# Designing a minibinder for the chaperone NapD

The target is the chaperone NapD from Rhodospirillales.

Target sequence: MLEGKQSIISRSRRAFIRGRTPHVASLLVQAWPDGIVATEAALNAIPGVESHGAAGPGKLIVTIDVDDDTGLVEAVSRIEAAKGVITVSLVYHQMDEGDAS

Starting binder sequence: QSVEELMALFIGIARYLQRRADRISEREIERLYREFEEKAREVEEDSERARRVVRAAEEFFREMRRGRRRFRFPHFQ

In silico complex, binder last:
Amino acid sequence: MLEGKQSIISRSRRAFIRGRTPHVASLLVQAWPDGIVATEAALNAIPGVESHGAAGPGKLIVTIDVDDDTGLVEAVSRIEAAKGVITVSLVYHQMDEGDAS
Amino acid sequence: QSVEELMALFIGIARYLQRRADRISEREIERLYREFEEKAREVEEDSERARRVVRAAEEFFREMRRGRRRFRFPHFQ
């Protein structure tokens, strides 16, 4: 949008909500089976991240539910770096852009 | 398409719908159900596990259509 009509109020409102686009994602996380309980506990400690249990040997279903882009990037980074995690596959991702506030 | 991917898809959709429960339209619920159903048809392994996932998803979507917004996520072990 190349409008020269952006008011100070509009800019302030955008700055207030900048980067505030909620994200929901689900991941299939492969991890070493020998440490899977510890790996799951580490994932559950990440803000906005929840493990929903094993989908199979060495496979965890993990969701990310965060309120902004920064939270998503940090969650993915921490999941990939968690001890025992081998691969991370994105299965579902939805941005919650329903409000044009 | 593996059963594990189908489980992850369902859990992801369910989490999204629960986040938006008061603001989600019937049309969007149907779209997401169709997306799940298409992926479910692509699963070729272990029909019992796949059937459990499909039944759980069908119940979840049925309750979402009825306006119910409280679910426990199924445990698929």

Every structure and outcome here is a model's prediction, untested by experiment.

## Round 1: binder position 76

If the starting design were built with alanine in place of Phe76, would it bind the target better? Probably not; the two are predicted to be even. This loop phenylalanine only grazes the target's Ala54, so removing its ring gives up little. The starting design remains the incumbent, the best so far.

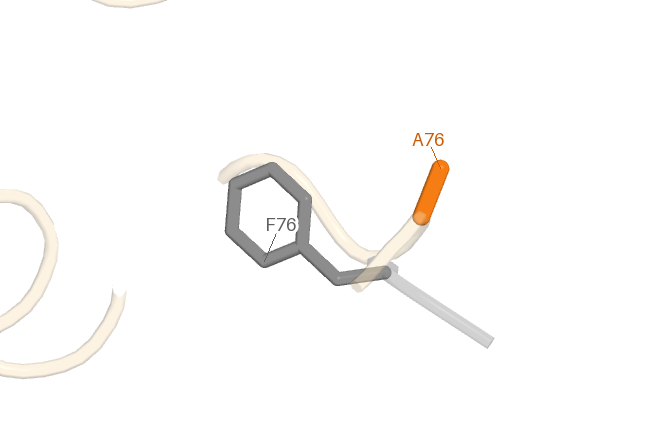
Alanine in place of Phe76, with no target residue near enough to draw; close-ups show old side chains in gray, new ones in orange and target residues in blue. Dashes in these pictures mark polar contacts in a single prediction; the discussion ignores those that don't recur across predictions.

## Round 2: binder position 15

Will the target be bound less tightly with tyrosine in place of Arg15? No, about equally tightly in the prediction, so the incumbent stays. On the binder's first helix, arginine lies against the target's Val24 and forms a salt bridge with Asp65. Tyrosine trades that bridge for a hydrogen bond and also reaches the target's His52 and Thr63. Binder residues Tyr16 and Arg19 lose contacts, perhaps cancelling any gain.

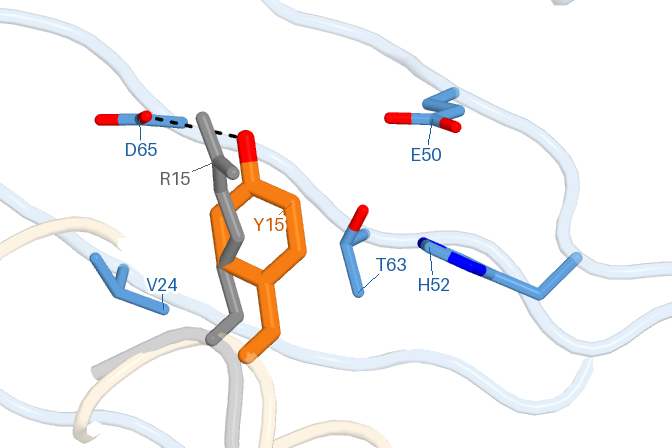
Tyrosine in place of Arg15, with target residues Val24, His52, Thr63 and Asp65.

## Round 3: binder position 9

Does asparagine in place of Leu9 improve or worsen binding? Neither; it looks neutral in the model and is not kept. Leucine, on the first helix, rests against the target's Tyr92, while the polar asparagine only skims that region. This hydrophobic contact seems dispensable.

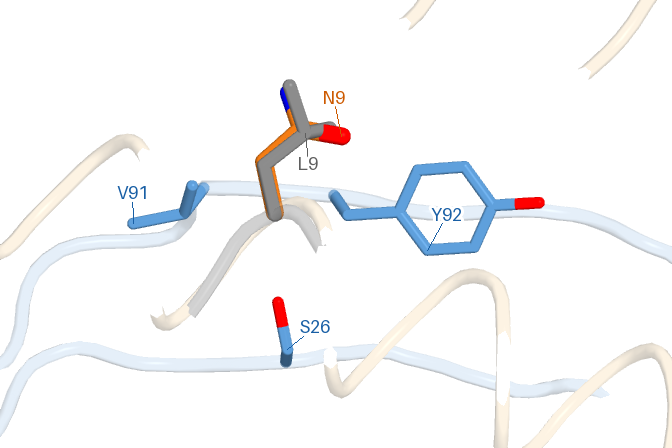
Asparagine in place of Leu9, with target residues Ser26, Val91 and Tyr92.

## Round 4: binder position 73

Would a variant with tyrosine in place of Phe73 beat the incumbent? Probably not; their predicted binding is similar, and the edit is dropped. Either ring reaches from the binder's loop to the target's His52, and the added hydroxyl finds no hydrogen-bond partner on the target.

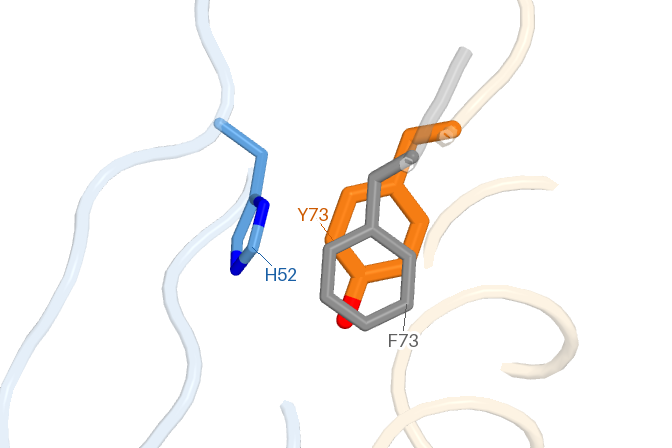
Tyrosine in place of Phe73, with the target's His52.

## Round 5: binder positions 9, 11 and 15

Will binding be looser with phenylalanine in place of Leu9, valine in place of Ile11 and lysine in place of Arg15? No, it is predicted to be tighter, and all three edits enter the new incumbent.

Along the first helix, the broad ring of Phe9 covers the target's Val91 as well as Tyr92. Val11, though smaller than isoleucine, still meets the target's His52 and Ile61. Lys15 stays against the target's Val24 and Asp65, adds Thr63, and moves the salt bridge from Asp65 to Glu50. Wider hydrophobic cover or the new charge pairing could help, but no edit can be credited individually.

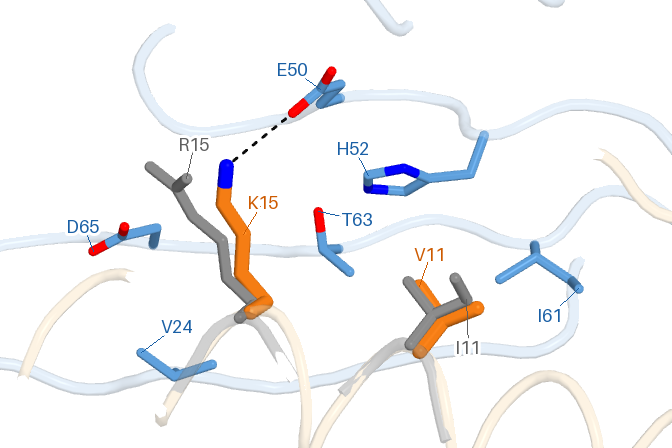
Lysine in place of Arg15 and valine in place of Ile11, with target residues Glu50, His52, Ile61, Thr63 and Asp65.

## Round 6: binder position 39

Is binding helped or hurt by tyrosine in place of Lys39? Neither, the model suggests, so lysine stays. From the second helix it makes no lasting contact with the target, and tyrosine only brushes the target's Val91, probably too lightly to matter.

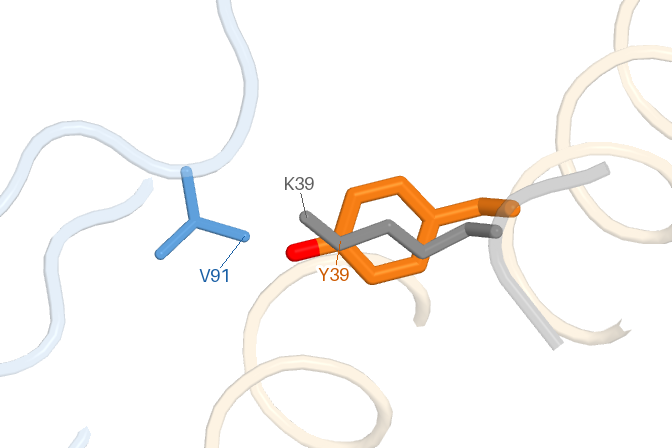
Tyrosine in place of Lys39, with the target's Val91.

## Round 7: binder positions 16, 20 and 35

With glycine in place of Tyr16, leucine in place of Arg20 and arginine in place of Glu35, would the binder beat the incumbent? Probably not; it is predicted to fall short, and the edits are discarded.

Tyr16 spans the target's Val24, Gln94 and Asp96, whereas glycine offers only a backbone hydrogen bond to Gln94 and tends to destabilize helices. Uncharged Leu20 cannot keep arginine's salt bridge to the target's Asp96. Position 35, on the second helix, hardly reaches the target either way, making the first two edits the likelier causes.

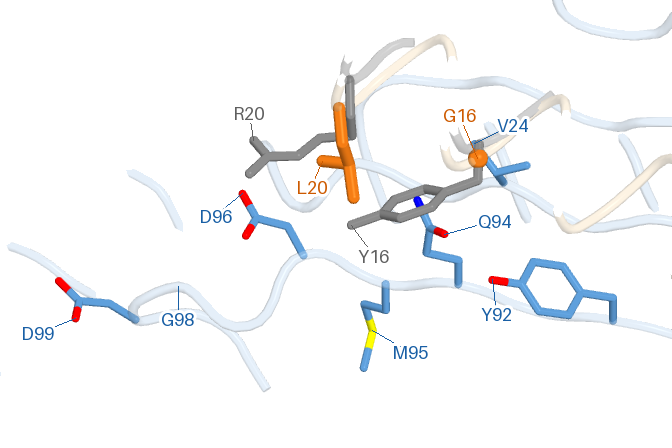
Glycine in place of Tyr16 and leucine in place of Arg20, with target residues Val24, Gln94 and Asp96.

## Round 8: binder positions 12, 13 and 76

Will the target be held less tightly with threonine in place of Gly12, threonine in place of Ile13 and valine in place of Phe76? Yes, far less tightly by prediction, and none is kept.

Gly12, on the first helix, lightly touches the target's Val24, Ser26 and Tyr92. Threonine fills that space and hydrogen-bonds to Ser26, but the binder shifts, losing contacts with the target's Leu28, Ala55 and Val91. Thr13 gives up isoleucine's hold on the target's Tyr92, and position 76 stays peripheral. Crowding at position 12 is one possible cause.

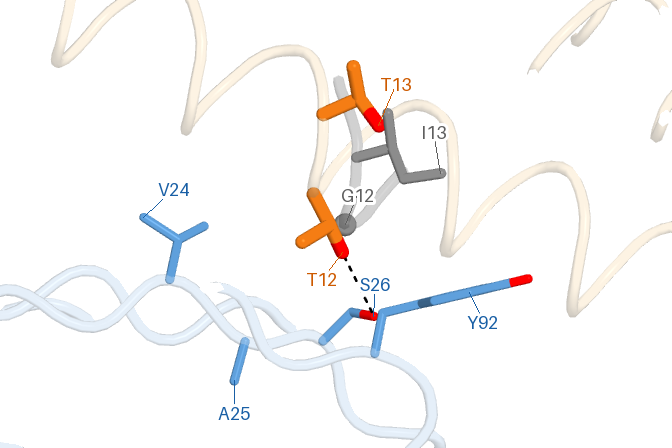
Threonine in place of both Gly12 and Ile13, with target residues Val24, Ala25, Ser26 and Tyr92.

## Round 9: binder positions 8, 13 and 23

Does binding improve or worsen with arginine in place of Ala8, aspartate in place of Ile13 and leucine in place of Arg23? It worsens greatly in the model, so the incumbent stands.

Little Ala8 nestles against the target's Ile61 and Val91, with a backbone hydrogen bond to Ser26. Arginine keeps that bond but leaves Ile61 and stretches to the target's Leu27, Leu28 and Ser89. Asp13 exchanges hydrophobic contact with the target's Tyr92 for hydrogen bonds to His93, while Leu23, in a loop, loses an already faint contact. The binder shifts, which suggests that bulk or charge fits poorly on this face of the helix.

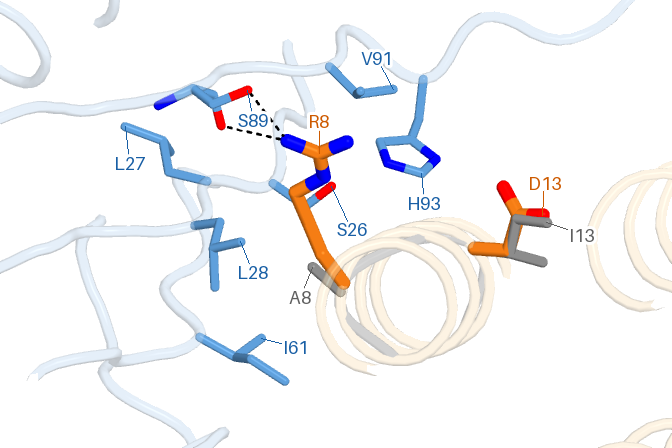
Arginine in place of Ala8 and aspartate in place of Ile13, with target residues Ser26, Leu28, Ile61, Ser89, Val91 and His93.

## Round 10: binder position 12

Would threonine in place of Gly12, on its own, outdo the incumbent? Probably not; predicted binding falls far short, and glycine stays. Threonine again presses on the target's Val24, Ala25 and Tyr92 and hydrogen-bonds to Ser26. Yet binder Ala8 loses the target's Ile61, and binder Phe9 loses Val91. Glycine, having no side chain, probably lets the helix lie close to the target's strands, an advantage that a new hydrogen bond does not replace.

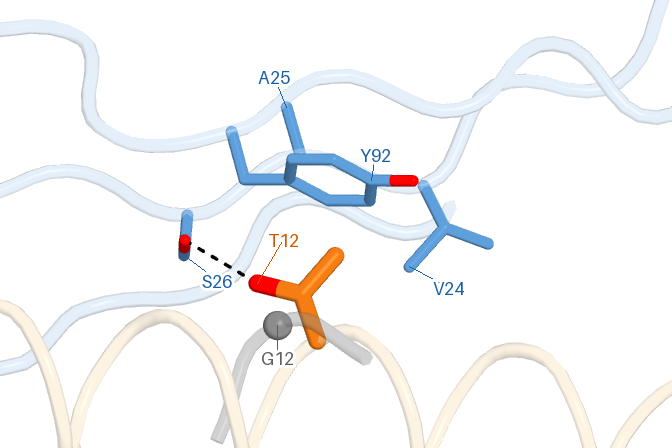
Threonine in place of Gly12, with target residues Val24, Ala25, Ser26 and Tyr92.

## Round 11: binder position 73

Will binding weaken with isoleucine in place of Phe73? No, it is expected to strengthen, and this variant becomes the incumbent. The branched aliphatic side chain leans on the target's His52 just as the ring does, so the contacts do not explain the gain.

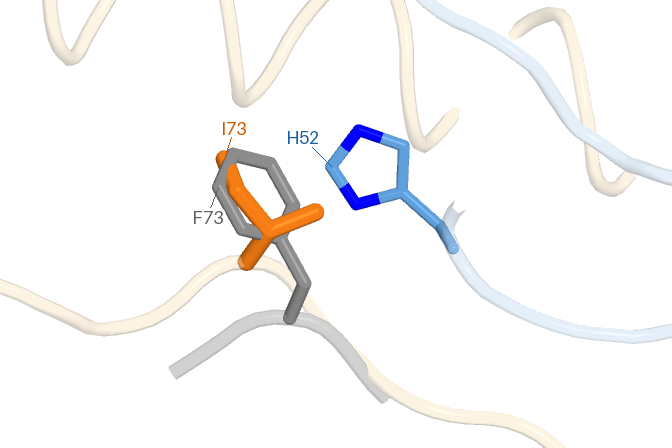
Isoleucine in place of Phe73, with the target's His52.

## Round 12: binder positions 4, 5 and 49

Is binding better or worse with alanine in place of Glu4, threonine in place of Glu5 and lysine in place of Arg49? Neither; the set is modelled as neutral and left behind. Early in the first helix, Ala4 retains the target's Leu28 and Ala55 but loses Lys59, while Thr5 settles more firmly on Val91. On the third helix, Lys49 preserves arginine's hydrogen bond to the backbone of the target's Ala55. These small changes may balance out.

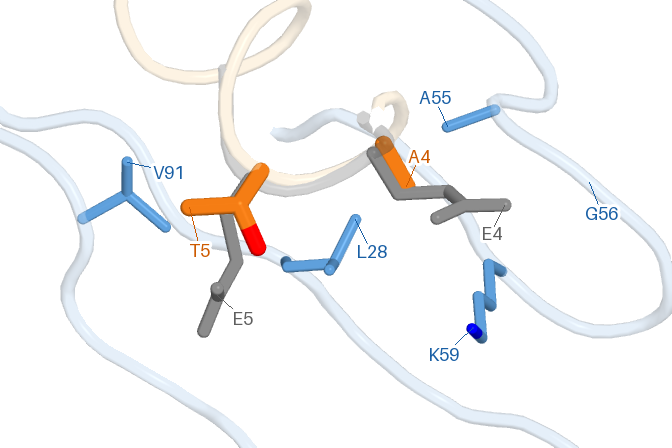
Alanine in place of Glu4 and threonine in place of Glu5, with target residues Leu28, Ala55, Lys59 and Val91.

## Round 13: binder positions 9, 15 and 19

Would a binder with isoleucine in place of Phe9, histidine in place of Lys15 and glutamate in place of Arg19 surpass the incumbent? Probably not; it is predicted to bind less well and is set aside.

Ile9 keeps the target's Val91 but loses Tyr92. His15 hydrogen-bonds to the target's Asp65 but gives up Val24 and the salt bridge to Glu50. Glu19 forfeits arginine's bridges to the target's Asp65 and Asp67 and brings negative charge to an acidic patch. That reversal is a plausible cause, though it is not tried alone.

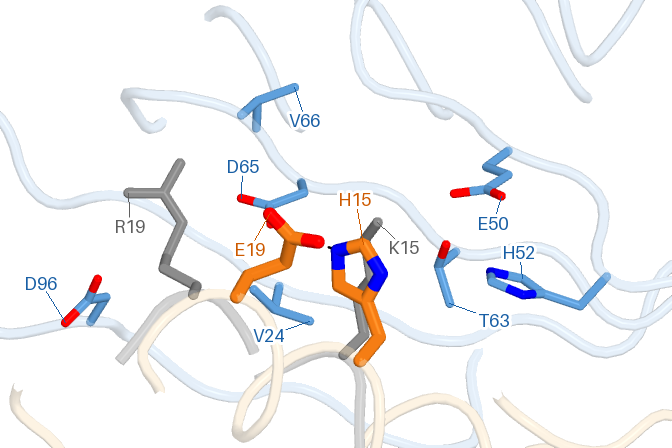
Histidine in place of Lys15 and glutamate in place of Arg19, with target residues Val24, Glu50, Thr63, Asp65 and Asp96.

## Round 14: binder position 7

Will the target be bound more loosely with valine in place of Met7? No, about as tightly according to the model, and methionine stays. On the first helix, methionine touches the target's Ala55, while the shorter valine touches Ile61. One hydrophobic contact apparently substitutes for the other.

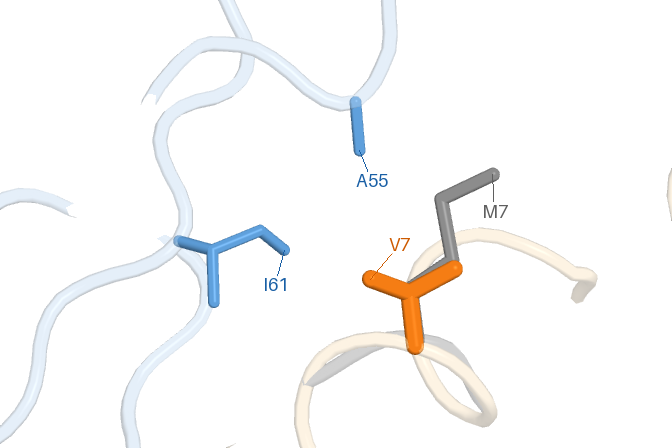
Valine in place of Met7, with target residues Ala55 and Ile61.

## Round 15: binder positions 7, 12 and 13

Does binding gain or suffer with isoleucine in place of Met7, serine in place of Gly12 and leucine in place of Ile13? It suffers heavily in the prediction, and the incumbent is unchanged.

Ile7 switches to the target's Ile61, as the harmless valine does, and Leu13 still meets the target's Tyr92. Ser12 hydrogen-bonds to the target's Ser26, while binder residues Phe9, Lys15 and Tyr16 lose contacts. The resemblance to round 10 suggests that even serine is too large here, although the other edits may contribute.

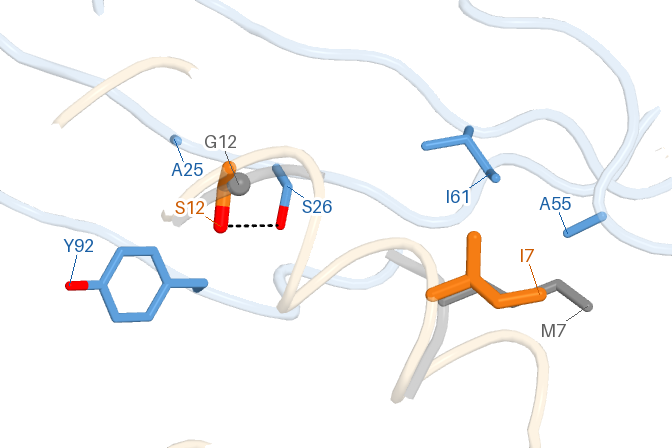
Serine in place of Gly12 and isoleucine in place of Met7, with target residues Ser26, Ala55, Ile61 and Tyr92.

## Round 16: binder positions 5, 32 and 73

With aspartate in place of Glu5, valine in place of Leu32 and valine in place of Ile73, would the variant bind better than the incumbent? Probably not; they are predicted to be level, so nothing carries forward. Position 5 and, on the second helix, position 32 remain marginal, and Val73 keeps the target's His52. Binder His75 and Phe76 gain hydrogen bonds to the target's backbone around His52 and Ala54, without evident benefit.

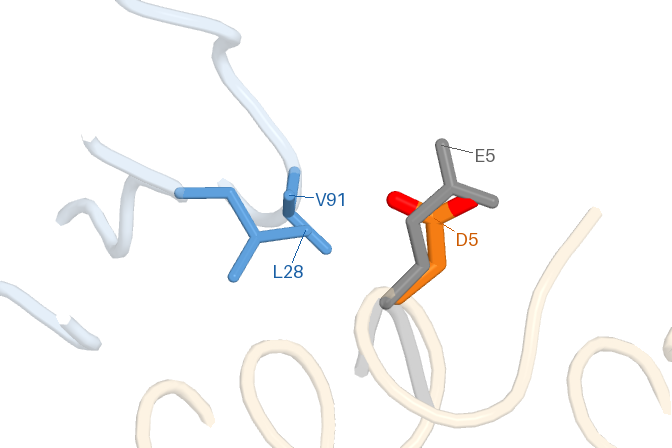
Aspartate in place of Glu5, with target residues Leu28 and Val91.

## Round 17: binder position 23

Will binding loosen with glutamine in place of Arg23? No, it is computed to be about the same, and arginine stays. In the incumbent, this loop residue forms a salt bridge with the target's Asp96, which neutral glutamine loses. Binder Arg20 also pairs with Asp96, perhaps making Arg23 redundant.

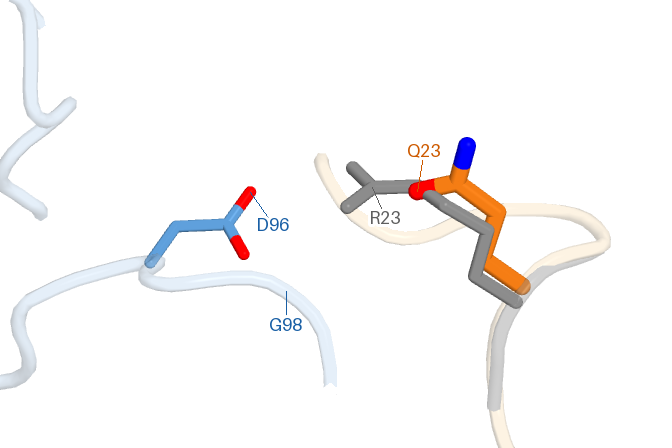
Glutamine in place of Arg23, with target residues Asp96 and Gly98.

## Round 18: binder positions 9, 49 and 54

Does binding improve or worsen with leucine in place of Phe9, glutamate in place of Arg49 and arginine in place of Val54? Neither; the predicted effect is neutral, and the incumbent holds. Leu9 keeps the target's Tyr92 but loses Val91. Glu49 drops the hydrogen bond to the backbone of the target's Ala55, and position 54, on the third helix, stays clear of the target. Neither lost contact appears essential.

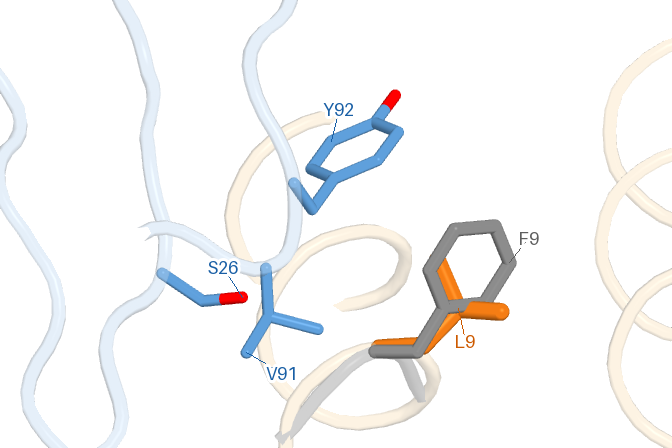
Leucine in place of Phe9, with target residues Ser26, Val91 and Tyr92.

## The final design and what NapD wants

The best design carries Phe9, Val11 and Lys15 from round 5 and Ile73 from round 11. It is predicted to bind better than the start, through a confidently modelled interface.

Final binder sequence: QSVEELMAFFVGIAKYLQRRADRISEREIERLYREFEEKAREVEEDSERARRVVRAAEEFFREMRRGRRRFRIPHFQ

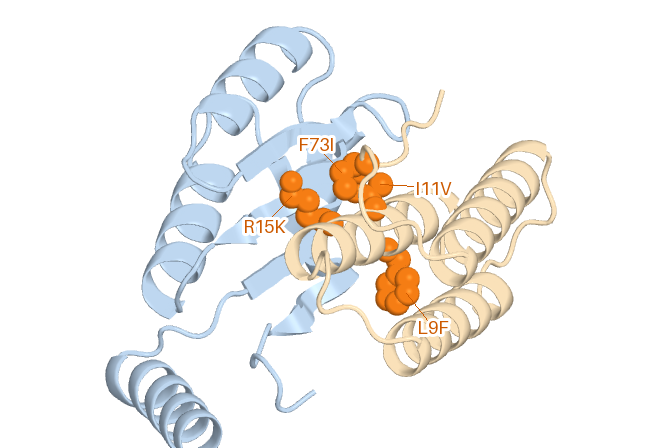
The final complex, with the target in pale blue, the binder in pale orange and side chains that differ from the start as orange spheres.

The predictions favor a helix lying close along NapD's strands, with glycine at binder position 12 and probably a small residue at 8. Around these, hydrophobic side chains at 7, 9, 11 and 13 cover the target's Ala55, Ile61, His52, Val91 and Tyr92, with some latitude at 7 and 9. Farther along, the favored design sets Tyr16 against the target's Val24 and Gln94, and offers positive charges at 15, 19 and 20 to the target's Glu50, Asp65, Asp67 and Asp96. At binder position 73, beside the target's His52, a branched aliphatic residue is preferred to an aromatic one.

Above all, the predictions argue against adding a side chain at binder position 12, even one that makes a hydrogen bond. On the weaker evidence of combined edits, they also discourage a long charged residue at 8, polar residues at 13, negative charge at 19, and stripping away Tyr16 and Arg20.